A phenylalanine on one of the target's strands was the most distinctive residue of this site, its ring lying among the valines, isoleucines and leucine of neighbouring strands. The target was a 4'-phosphopantetheinyl transferase superfamily protein from an unclassified Streptomyces, possibly a single domain of it. All structures and binding effects described here came from computation, with nothing measured.

Target sequence: MVVPGAEAVGVDIENGVITPRAAGFVLAERERRTLLGPPGGYTARDLFAAKEAAFKALSSMGRLGDFTFWRIGLRRFGDGLLASYRGEPVPVWVRSEADLSFAVAIRR

Starting minibinder, 71 residues: NNVPLTAAAKKLIAEAIKVLEDMLKDNPDISKLARKQLKEAIRGLKKLLKAGTIPKNGTGIFAQMRKPADQ

A model of the two together, with the target as the first chain:
């Protein structure tokens, strides 16, 4: 994975069950419609891991306040995801197996 | 509060470690902070493999939202 000039990296690993209520609270309707399930190829746990990794990458630079997490939007980007917050793009790579999701977010 | 890692989960963690190690090797121009974060993540993943278990709720601000008794 090529990450030239990265200023921060966020890594997250998730296990367990993401309830529909939790998914509805954290993911925007567009994210659920476009990213979850067979058309999107991601699970709710994958997307939680992606947002958590992005949050860690962004917060390690001292930029985030309360209620920032759900303002991190996710979109499909190449073979992975692009997180964004206030115009700041944060590429996210995600891999998963049945019970585990792993995400890496890159802040340039 | 820990659950056992499945064989598939261990395989994924091993792959994740390799990806992160390759990122350190292949990207010499990343910041000191990014390098530290990668090394800490690798160390943590290696500890998970050695322990054979993983915390039930993972890490980060969403951990509380997955607990059955807590929001």
């Amino acid at each position: 994975m090529v990450v030239p000039g990265a200023e921060a990296v966020g890594v997250d690993i998730e296990n367990g069950v993401i309830t529909p209520r939790a998914a509805g609270f954290v993911l925007a309707e567009r994210e659920r419609r476009t990213l979850l399930g067979p058309p999107g190829g991601y699970t709710a746990r994958d997307l939680f891991a992606a947002k958590e990794a992005a949050f860690k990458a962004l917060s390690s630079m001292g930029r985030l306040g309360d209620f920032t997490f759900w303002r991190i939007g996710l979109r499909r980007f190449g073979d992975g995801l692009l997180a964004s917050y206030r115009g700041e793009p944060v590429p996210v790579w995600v891999r998963s197996e049945a019970d585990l999701s792993f995400a890496v977010a890159i802040r340039r | 509060n820990n659950v056992p890692l499945t064989a598939a989960a261990k395989k994924l963690i091993a792959e994740a470690i390799k990806v992160l190690e390759d990122m350190l090797k292949d990207n010499p121009d990343i910041s000191k902070l990014a390098r530290k974060q990668l090394k800490e993540a690798i160390r943590g993943l290696k500890k998970l493999l050695k322990a054979g278990t993983i915390p039930k709720n993972g890490t980060g601000i969403f951990a509380q939202m997955r607990k059955p008794a807590d929001q």

The binder's first helix lay over that ring, target Phe102, while its second helix followed the target strand from Ala8 to Val11. A loop near the binder's C-terminus reached the target's helices. Each variant was made from, and compared with, the best design so far, called the template.

The edit p.Phe62Val left the ranking about the same. In the binder's C-terminal loop, Phe62 had rested against target Val26, Phe48 and Phe69. Valine found no lasting partner, and the backbone hydrogen bond from binder Lys56 to target Asn15 also went. The aromatic contact apparently contributed little in this template.

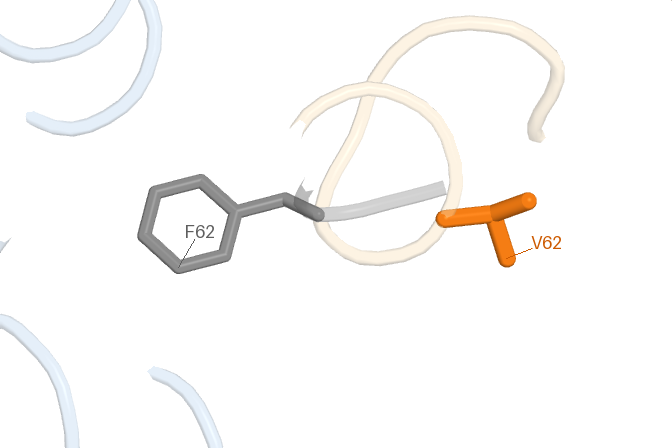
The p.Phe62Val edit, with the old binder laid onto the new pose, the old side chain gray and the new one orange; target residues, blue in the close-ups, are too distant to be drawn here. The close-ups each come from a single predicted structure, whose polar contacts are dashed; a bond that most other predictions lack is treated as absent in the text.

With p.Ile13Ser + p.Asp29Asn, predicted affinity decreased sharply. Binder Ile13, on the first helix, had lain against target Ile13 and Leu100, whereas serine only grazed Leu100. In the loop between the helices, Asn29 lost the aspartate's contact with target Pro4 and its hydrogen bond to the Gly5 backbone. Stripping carbon from a hydrophobic contact was a plausible cost, but either edit could have been responsible.

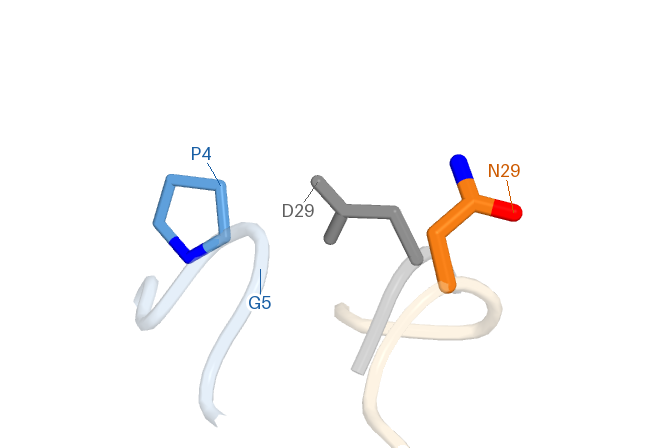
The p.Asp29Asn edit, with target Pro4 and Gly5.

The variant p.Pro55Arg + p.Arg66Asp ranked level with the template. Binder residue 55, on a short strand, held target Asn15 through its backbone, which arginine did equally well, although the neighbouring Lys56 lost its bond. Binder Arg66 had only brushed target Phe48, so reversing its charge had little to disturb.

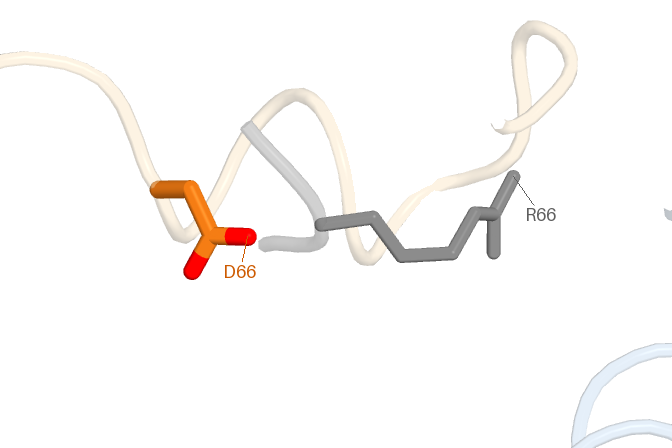
The p.Arg66Asp edit, with the old binder laid onto the new pose and no target residue near enough to draw.

Next came p.Gln37Phe + p.Leu48Thr, which ranked far worse. On the second helix, Gln37 had sat against target Ala8 and Val9, hydrogen bonding to the Val9 backbone and to Ser60, while Leu48 touched target Ile13. The variant could not be placed with confidence, so its contacts were unknown. A phenyl ring cannot make the glutamine's hydrogen bonds, which suggested a cause without excluding the threonine.

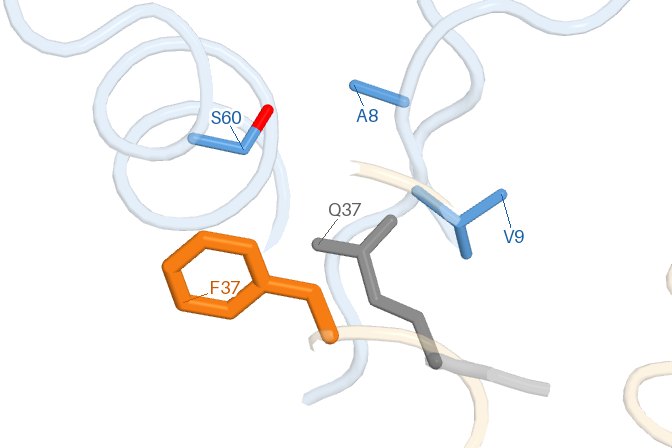
The p.Gln37Phe edit, with target Ala8, Val9 and Ser60.

Predicted affinity fell steeply for p.Ala8Gly + p.Ala34Gly + p.Phe62Asn + p.Met65Phe. Binder Gly8 skimmed target Glu97 as the alanine had, Gly34 loosened the contact with target Ala8, and neither Asn62 nor Phe65 settled against the target. Contacts with target Ile13, Pro4 and Asn15 were lost elsewhere. Glycine tends to destabilise helices, and each helix had received one, though the edits could not be separated.

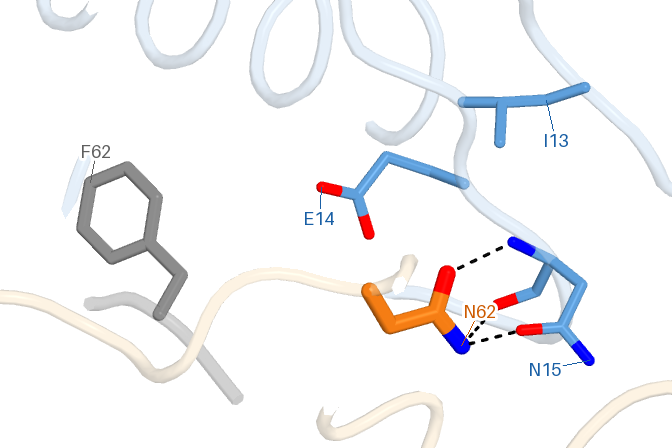
The p.Phe62Asn edit, with the old binder laid onto the new pose, beside target Ile13, Glu14 and Asn15.

The pair p.Met23Gln + p.Ile30Leu ranked much worse than the template. Met23, late in the first helix, had filled a hydrophobic patch of target Met1, Val3 and Val104. Glutamine traded this for a hydrogen bond to the Met1 backbone and contact with Val2, while binder Leu30 drew back from target Ala6. Binder Asn27 and Asp29 also lost contacts nearby. A polar amide probably suited the patch poorly.

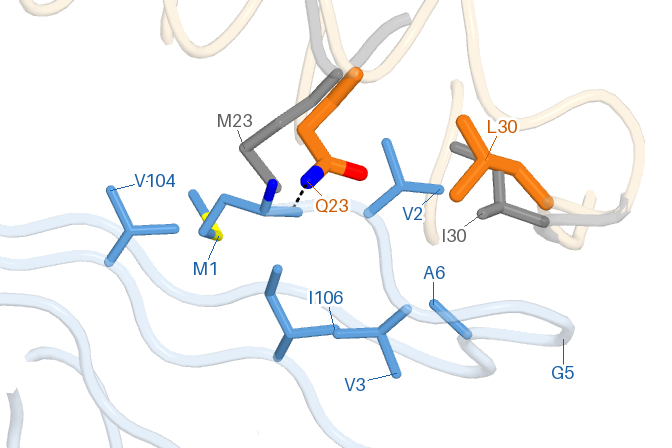
The p.Met23Gln and p.Ile30Leu edits, with target residues including Met1, Val3, Ala6 and Val104.

For p.Ala8Arg + p.Ser31Tyr + p.Phe62Glu + p.Arg66Ile, the decrease in predicted affinity was large. Binder Arg8 gained a salt bridge to target Glu97, but the pose shifted. Tyr31, just before the second helix, kept the backbone pairing with target Ala6 and lost the serine's hydrogen bond to the Glu7 backbone. Glu62 exchanged hydrophobic contacts for a backbone bond to target Lys56, and Ile66 had no regular partner. The new salt bridge evidently could not offset the rest.

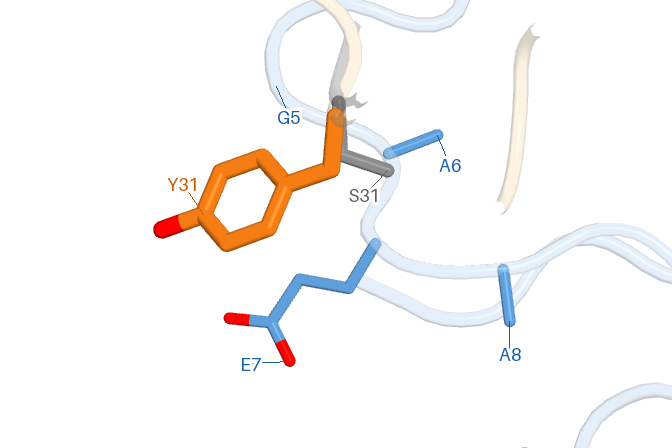
The p.Ser31Tyr edit, with target Gly5, Ala6, Glu7 and Ala8.

The ranking hardly moved with p.Ile30Met + p.Phe62Met. Binder Met30 only grazed target Ala6, which binder Ala34 now contacted, and Met62 gave up the ring's contacts. Binder Glu15 also came near the like-charged target Glu97. As with valine, the template tolerated losing Phe62.

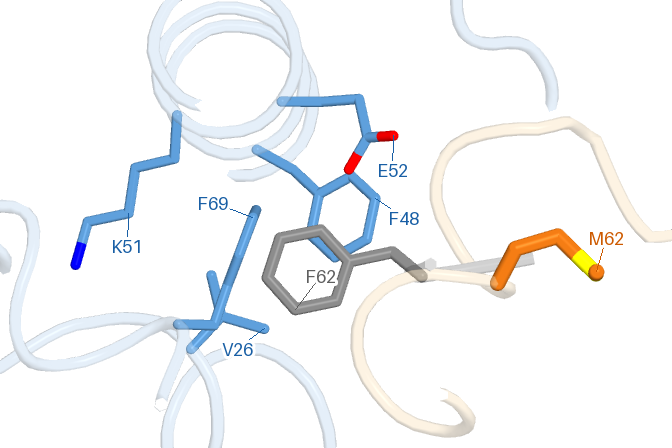
The p.Phe62Met edit, with target Val26, Phe48, Lys51, Glu52 and Phe69.

Combining p.Ile61Leu + p.Arg66Ala gave no clear change in predicted affinity. Binder residue 61 lost its backbone hydrogen bond to target Glu52, Ala66 stayed clear of the target, and binder Gly58 picked up a backbone bond to target Asn15. The loop seemed loosely held, able to swap contacts at little cost.

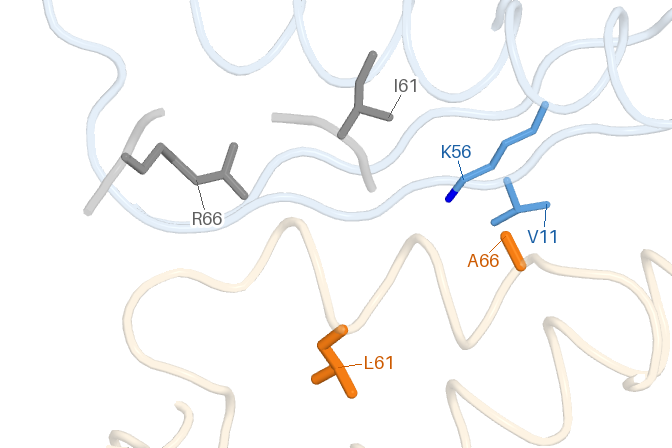
The p.Ile61Leu and p.Arg66Ala edits, with the old binder laid onto the new pose, beside target Val11 and Lys56.

The variant p.Asp29Val + p.Arg66Gln ranked worse. Binder Val29 made a backbone-to-backbone hydrogen bond with target Gly5 but no longer leaned on Pro4, and Gln66 made no persistent contact. Since aspartate and alanine had been tolerated at position 66, the loss of Asp29 was the likelier cause.

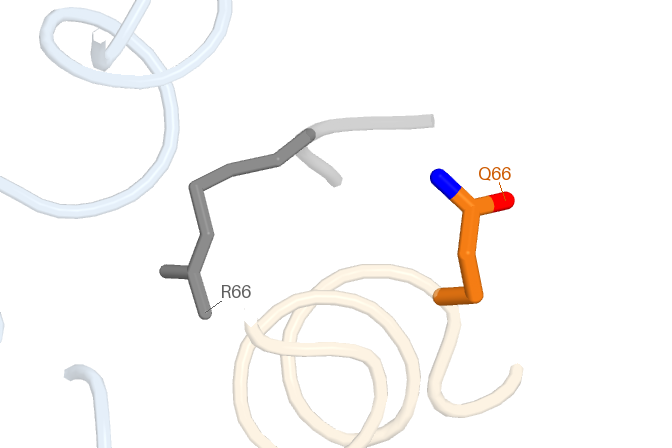
The p.Arg66Gln edit, with the old binder laid onto the new pose and no target residue within drawing range.

With p.Ala16Ser alone, predicted affinity increased, and this became the template. Binder residue 16, midway along the first helix, sat against target Phe102 both before and after. The hydroxyl showed no new hydrogen bond to the target, so the contacts did not explain the gain.

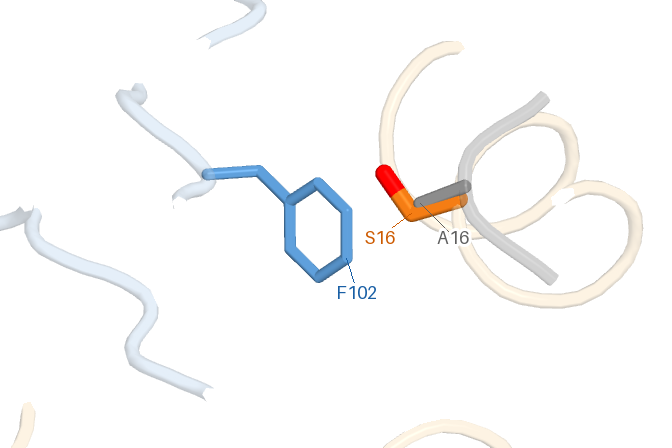
The p.Ala16Ser edit, with target Phe102.

The pair p.Val19Leu + p.Leu48Tyr ranked better and was carried forward. On the first helix, Val19 had touched target Trp93, whereas the longer leucine reached Met1 and Phe102. Binder Leu48 had by then only skimmed target Ile13, and tyrosine made no consistent contact. Better hydrophobic filling at position 19 was the natural reading, though neither edit was tested alone.

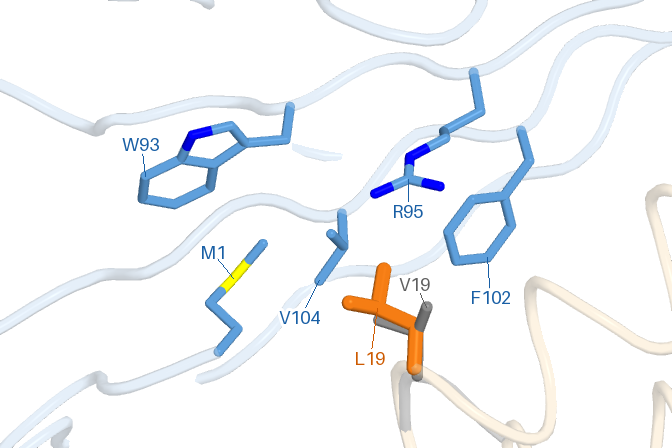
The p.Val19Leu edit, with target Met1, Trp93, Arg95, Phe102 and Val104.

Predicted affinity rose with p.Ala9Gly + p.Leu19Met + p.Met23Tyr + p.Lys67Asn, and all four edits entered the template. Binder Met19 kept target Met1 and Phe102 and added Arg95. Tyr23 lay against target Met1 and Ile106 and hydrogen bonded to the Val3 backbone, offering both a nonpolar face and a polar tip. Gly9 loosened the contact with target Leu100, and residue 67 stayed off the interface. Elsewhere, binder Glu15 gained a salt bridge to target Arg95, Leu20 moved from target Val11 to Val104, and the Ile13 residues of the two chains parted. Positions 19 and 23 looked the likeliest contributors, but the credit could not be divided.

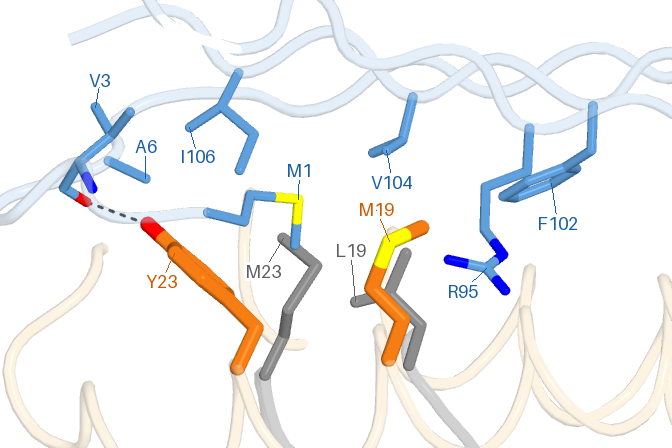
The p.Met23Tyr and p.Leu19Met edits, with target residues including Met1, Val3, Arg95, Phe102 and Ile106.

The variant p.Leu12Val + p.Met65Phe ranked about the same. Binder Val12 preserved the leucine's contacts with target Arg95, Ser96, Glu97 and Leu100. In this template the C-terminal loop lay more closely against the target, and residue 65 met target Phe25, Phe69 and Trp70 as either methionine or phenylalanine. New polar links from binder Thr6 to target Asp99 and from binder Lys11 to target Glu97 brought no net benefit.

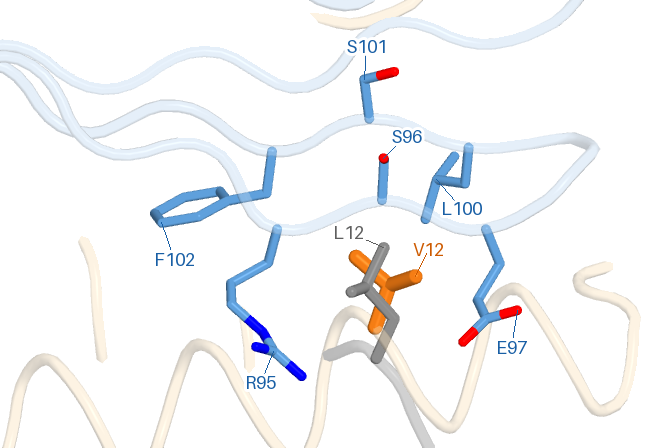
The p.Leu12Val edit, with target residues including Arg95, Ser96, Glu97 and Leu100.

Predicted affinity was essentially unchanged by p.Arg66Trp. Binder Arg66 now formed a salt bridge with target Glu14, bonded to the Asn15 backbone and lay along Ile18 and Phe48. Tryptophan gave up the polar links and settled against target Phe48 and Trp70, while binder Met65 and Pro68 lost some contact. Aromatic packing may have roughly repaid those losses.

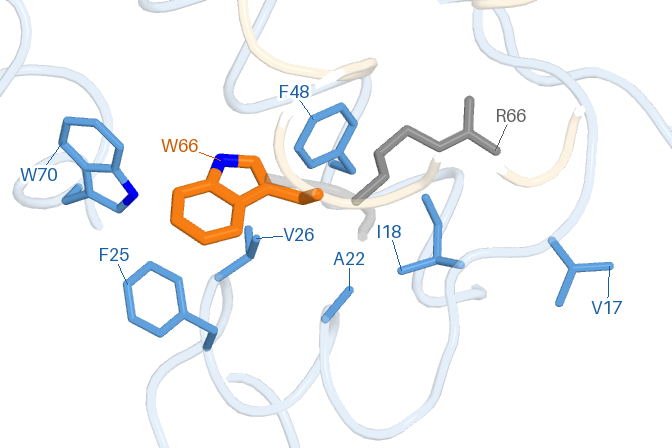
The p.Arg66Trp edit, with target residues including Ile18, Phe48 and Trp70.

With p.Thr59Ser + p.Arg66Lys, the ranking held steady. In the C-terminal loop, Ser59 retained the threonine's hydrogen bonds to target Asp12, Ile13 and Lys56, so the methyl group appeared dispensable. Binder Lys66 kept the salt bridge to target Glu14 and the contacts with Ile18 and Phe48, dropping the bond to Asn15.

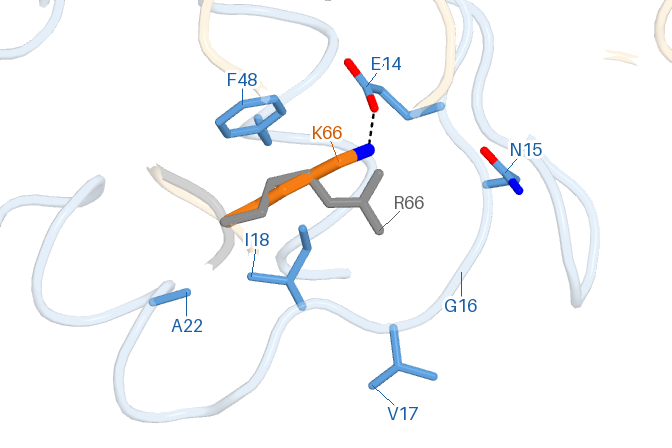
The p.Arg66Lys edit, with target residues including Glu14, Asn15, Ile18 and Phe48.

The edits p.Gln37Glu + p.Lys56Arg made no appreciable difference to predicted affinity. Binder Glu37 still hydrogen bonded to the target's Val9 backbone and Ser60, though it lost contact with Ala8. Binder Arg56 held target Asn15 through its backbone, as lysine had. Together with the phenylalanine variant, this suggested that position 37 needed suitable reach and hydrogen bonding more than a particular charge.

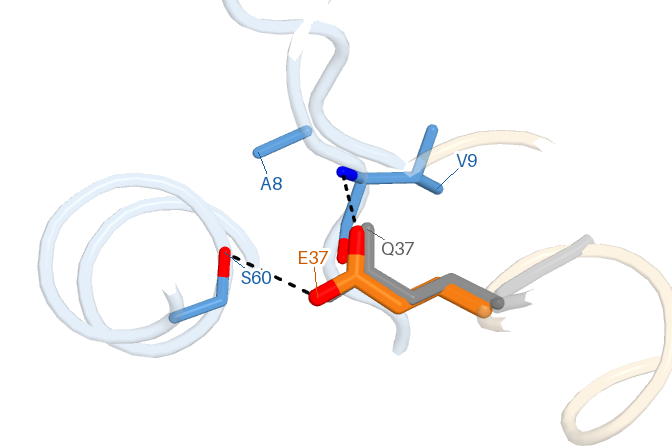
The p.Gln37Glu edit, with target Ala8, Val9 and Ser60.

On its own, p.Leu5Val ranked alongside the template. Both side chains, in the binder's N-terminal loop, merely brushed target Leu100. Contacts with target Ile13 passed from binder Leu45 and Tyr48 to binder Ile13 and Thr59, with no evident consequence.

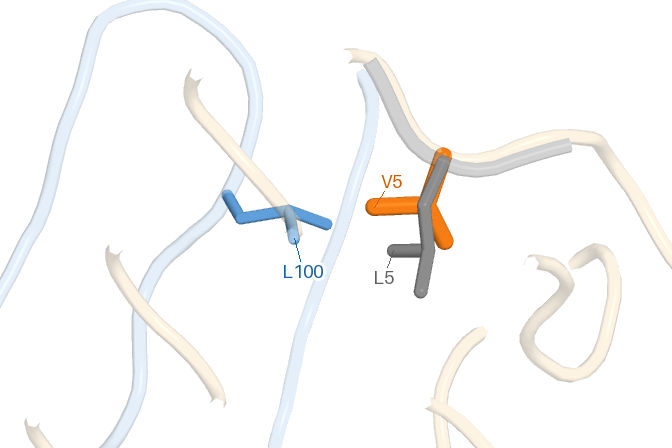
The p.Leu5Val edit, with target Leu100.

Predicted affinity decreased with p.Ser16Asp + p.Ile30Val + p.Ile54Glu + p.Pro68Asp. Binder Asp16 gained a salt bridge to target Arg95 while staying against Phe102, Glu54 added a hydrogen bond to target Asn15, and Val30 still met target Ala6. However, Asp68 lost the proline's contacts with target Ala22 and Phe25, and binder Thr59 lost bonds to target Asp12 and Ile13. A loosened loop or a charge beside the aromatic ring could each have outweighed the gains.

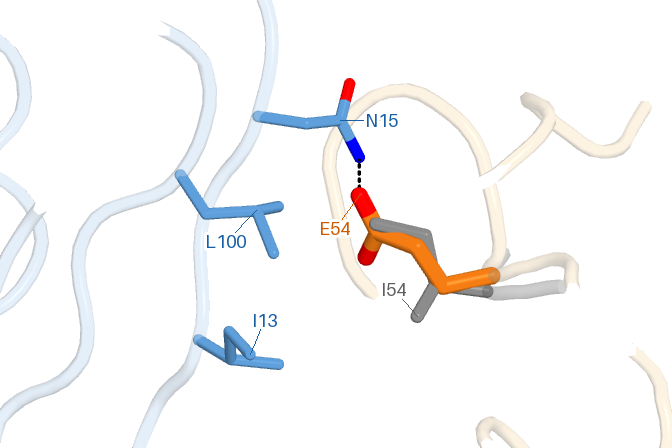
The p.Ile54Glu edit, with target Ile13, Asn15 and Leu100.

The best design overall therefore carried p.Ala9Gly + p.Ala16Ser + p.Val19Met + p.Met23Tyr + p.Leu48Tyr + p.Lys67Asn. It ranked far better than the start, and its interface was predicted with confidence.

Final sequence: NNVPLTAAGKKLIAESIKMLEDYLKDNPDISKLARKQLKEAIRGLKKYLKAGTIPKNGTGIFAQMRNPADQ

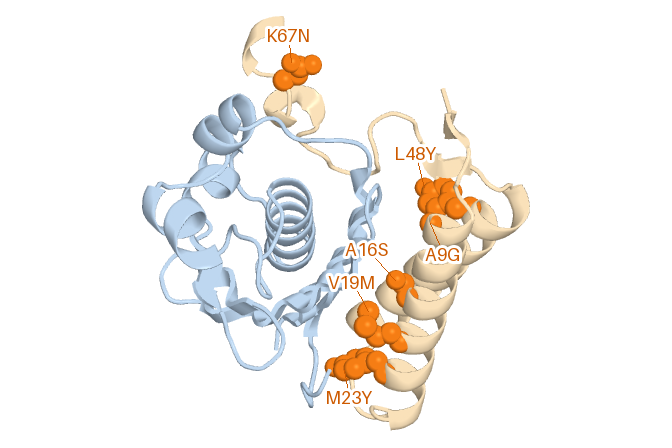
The whole final complex, with the target pale blue, the binder pale orange and side chains that differ from the start as orange spheres.

The predictions favored a first helix that covered the hydrophobic surface around target Phe102. That meant aliphatic side chains at binder positions 12, 13 and 20, a small serine at 16, a long nonpolar residue at 19, and tyrosine at 23 to reach target Ile106 and the Val3 backbone. Of the edits retained, only the serine was tested alone. Along the target stretch from Gly5 to Val11, the models favored keeping Asp29 and Ser31, with glutamine or glutamate at 37 and nonpolar residues at 34, 38 and 41. The C-terminal loop was more permissive: threonine or serine at 59 bonded to target Asp12 and Ile13, methionine or phenylalanine at 65 met the aromatic cluster, and 66 accepted a basic or aromatic side chain.

The changes to avoid, all inferred from combined edits, were small or flexible polar residues at binder positions 13 and 23, bulky rings at 31 and 37, replacement of Asp29, and acidic residues at 16 or 68. New salt bridges did not raise predicted affinity when hydrophobic contacts and hydrogen bonds to the target's backbone were lost along with them.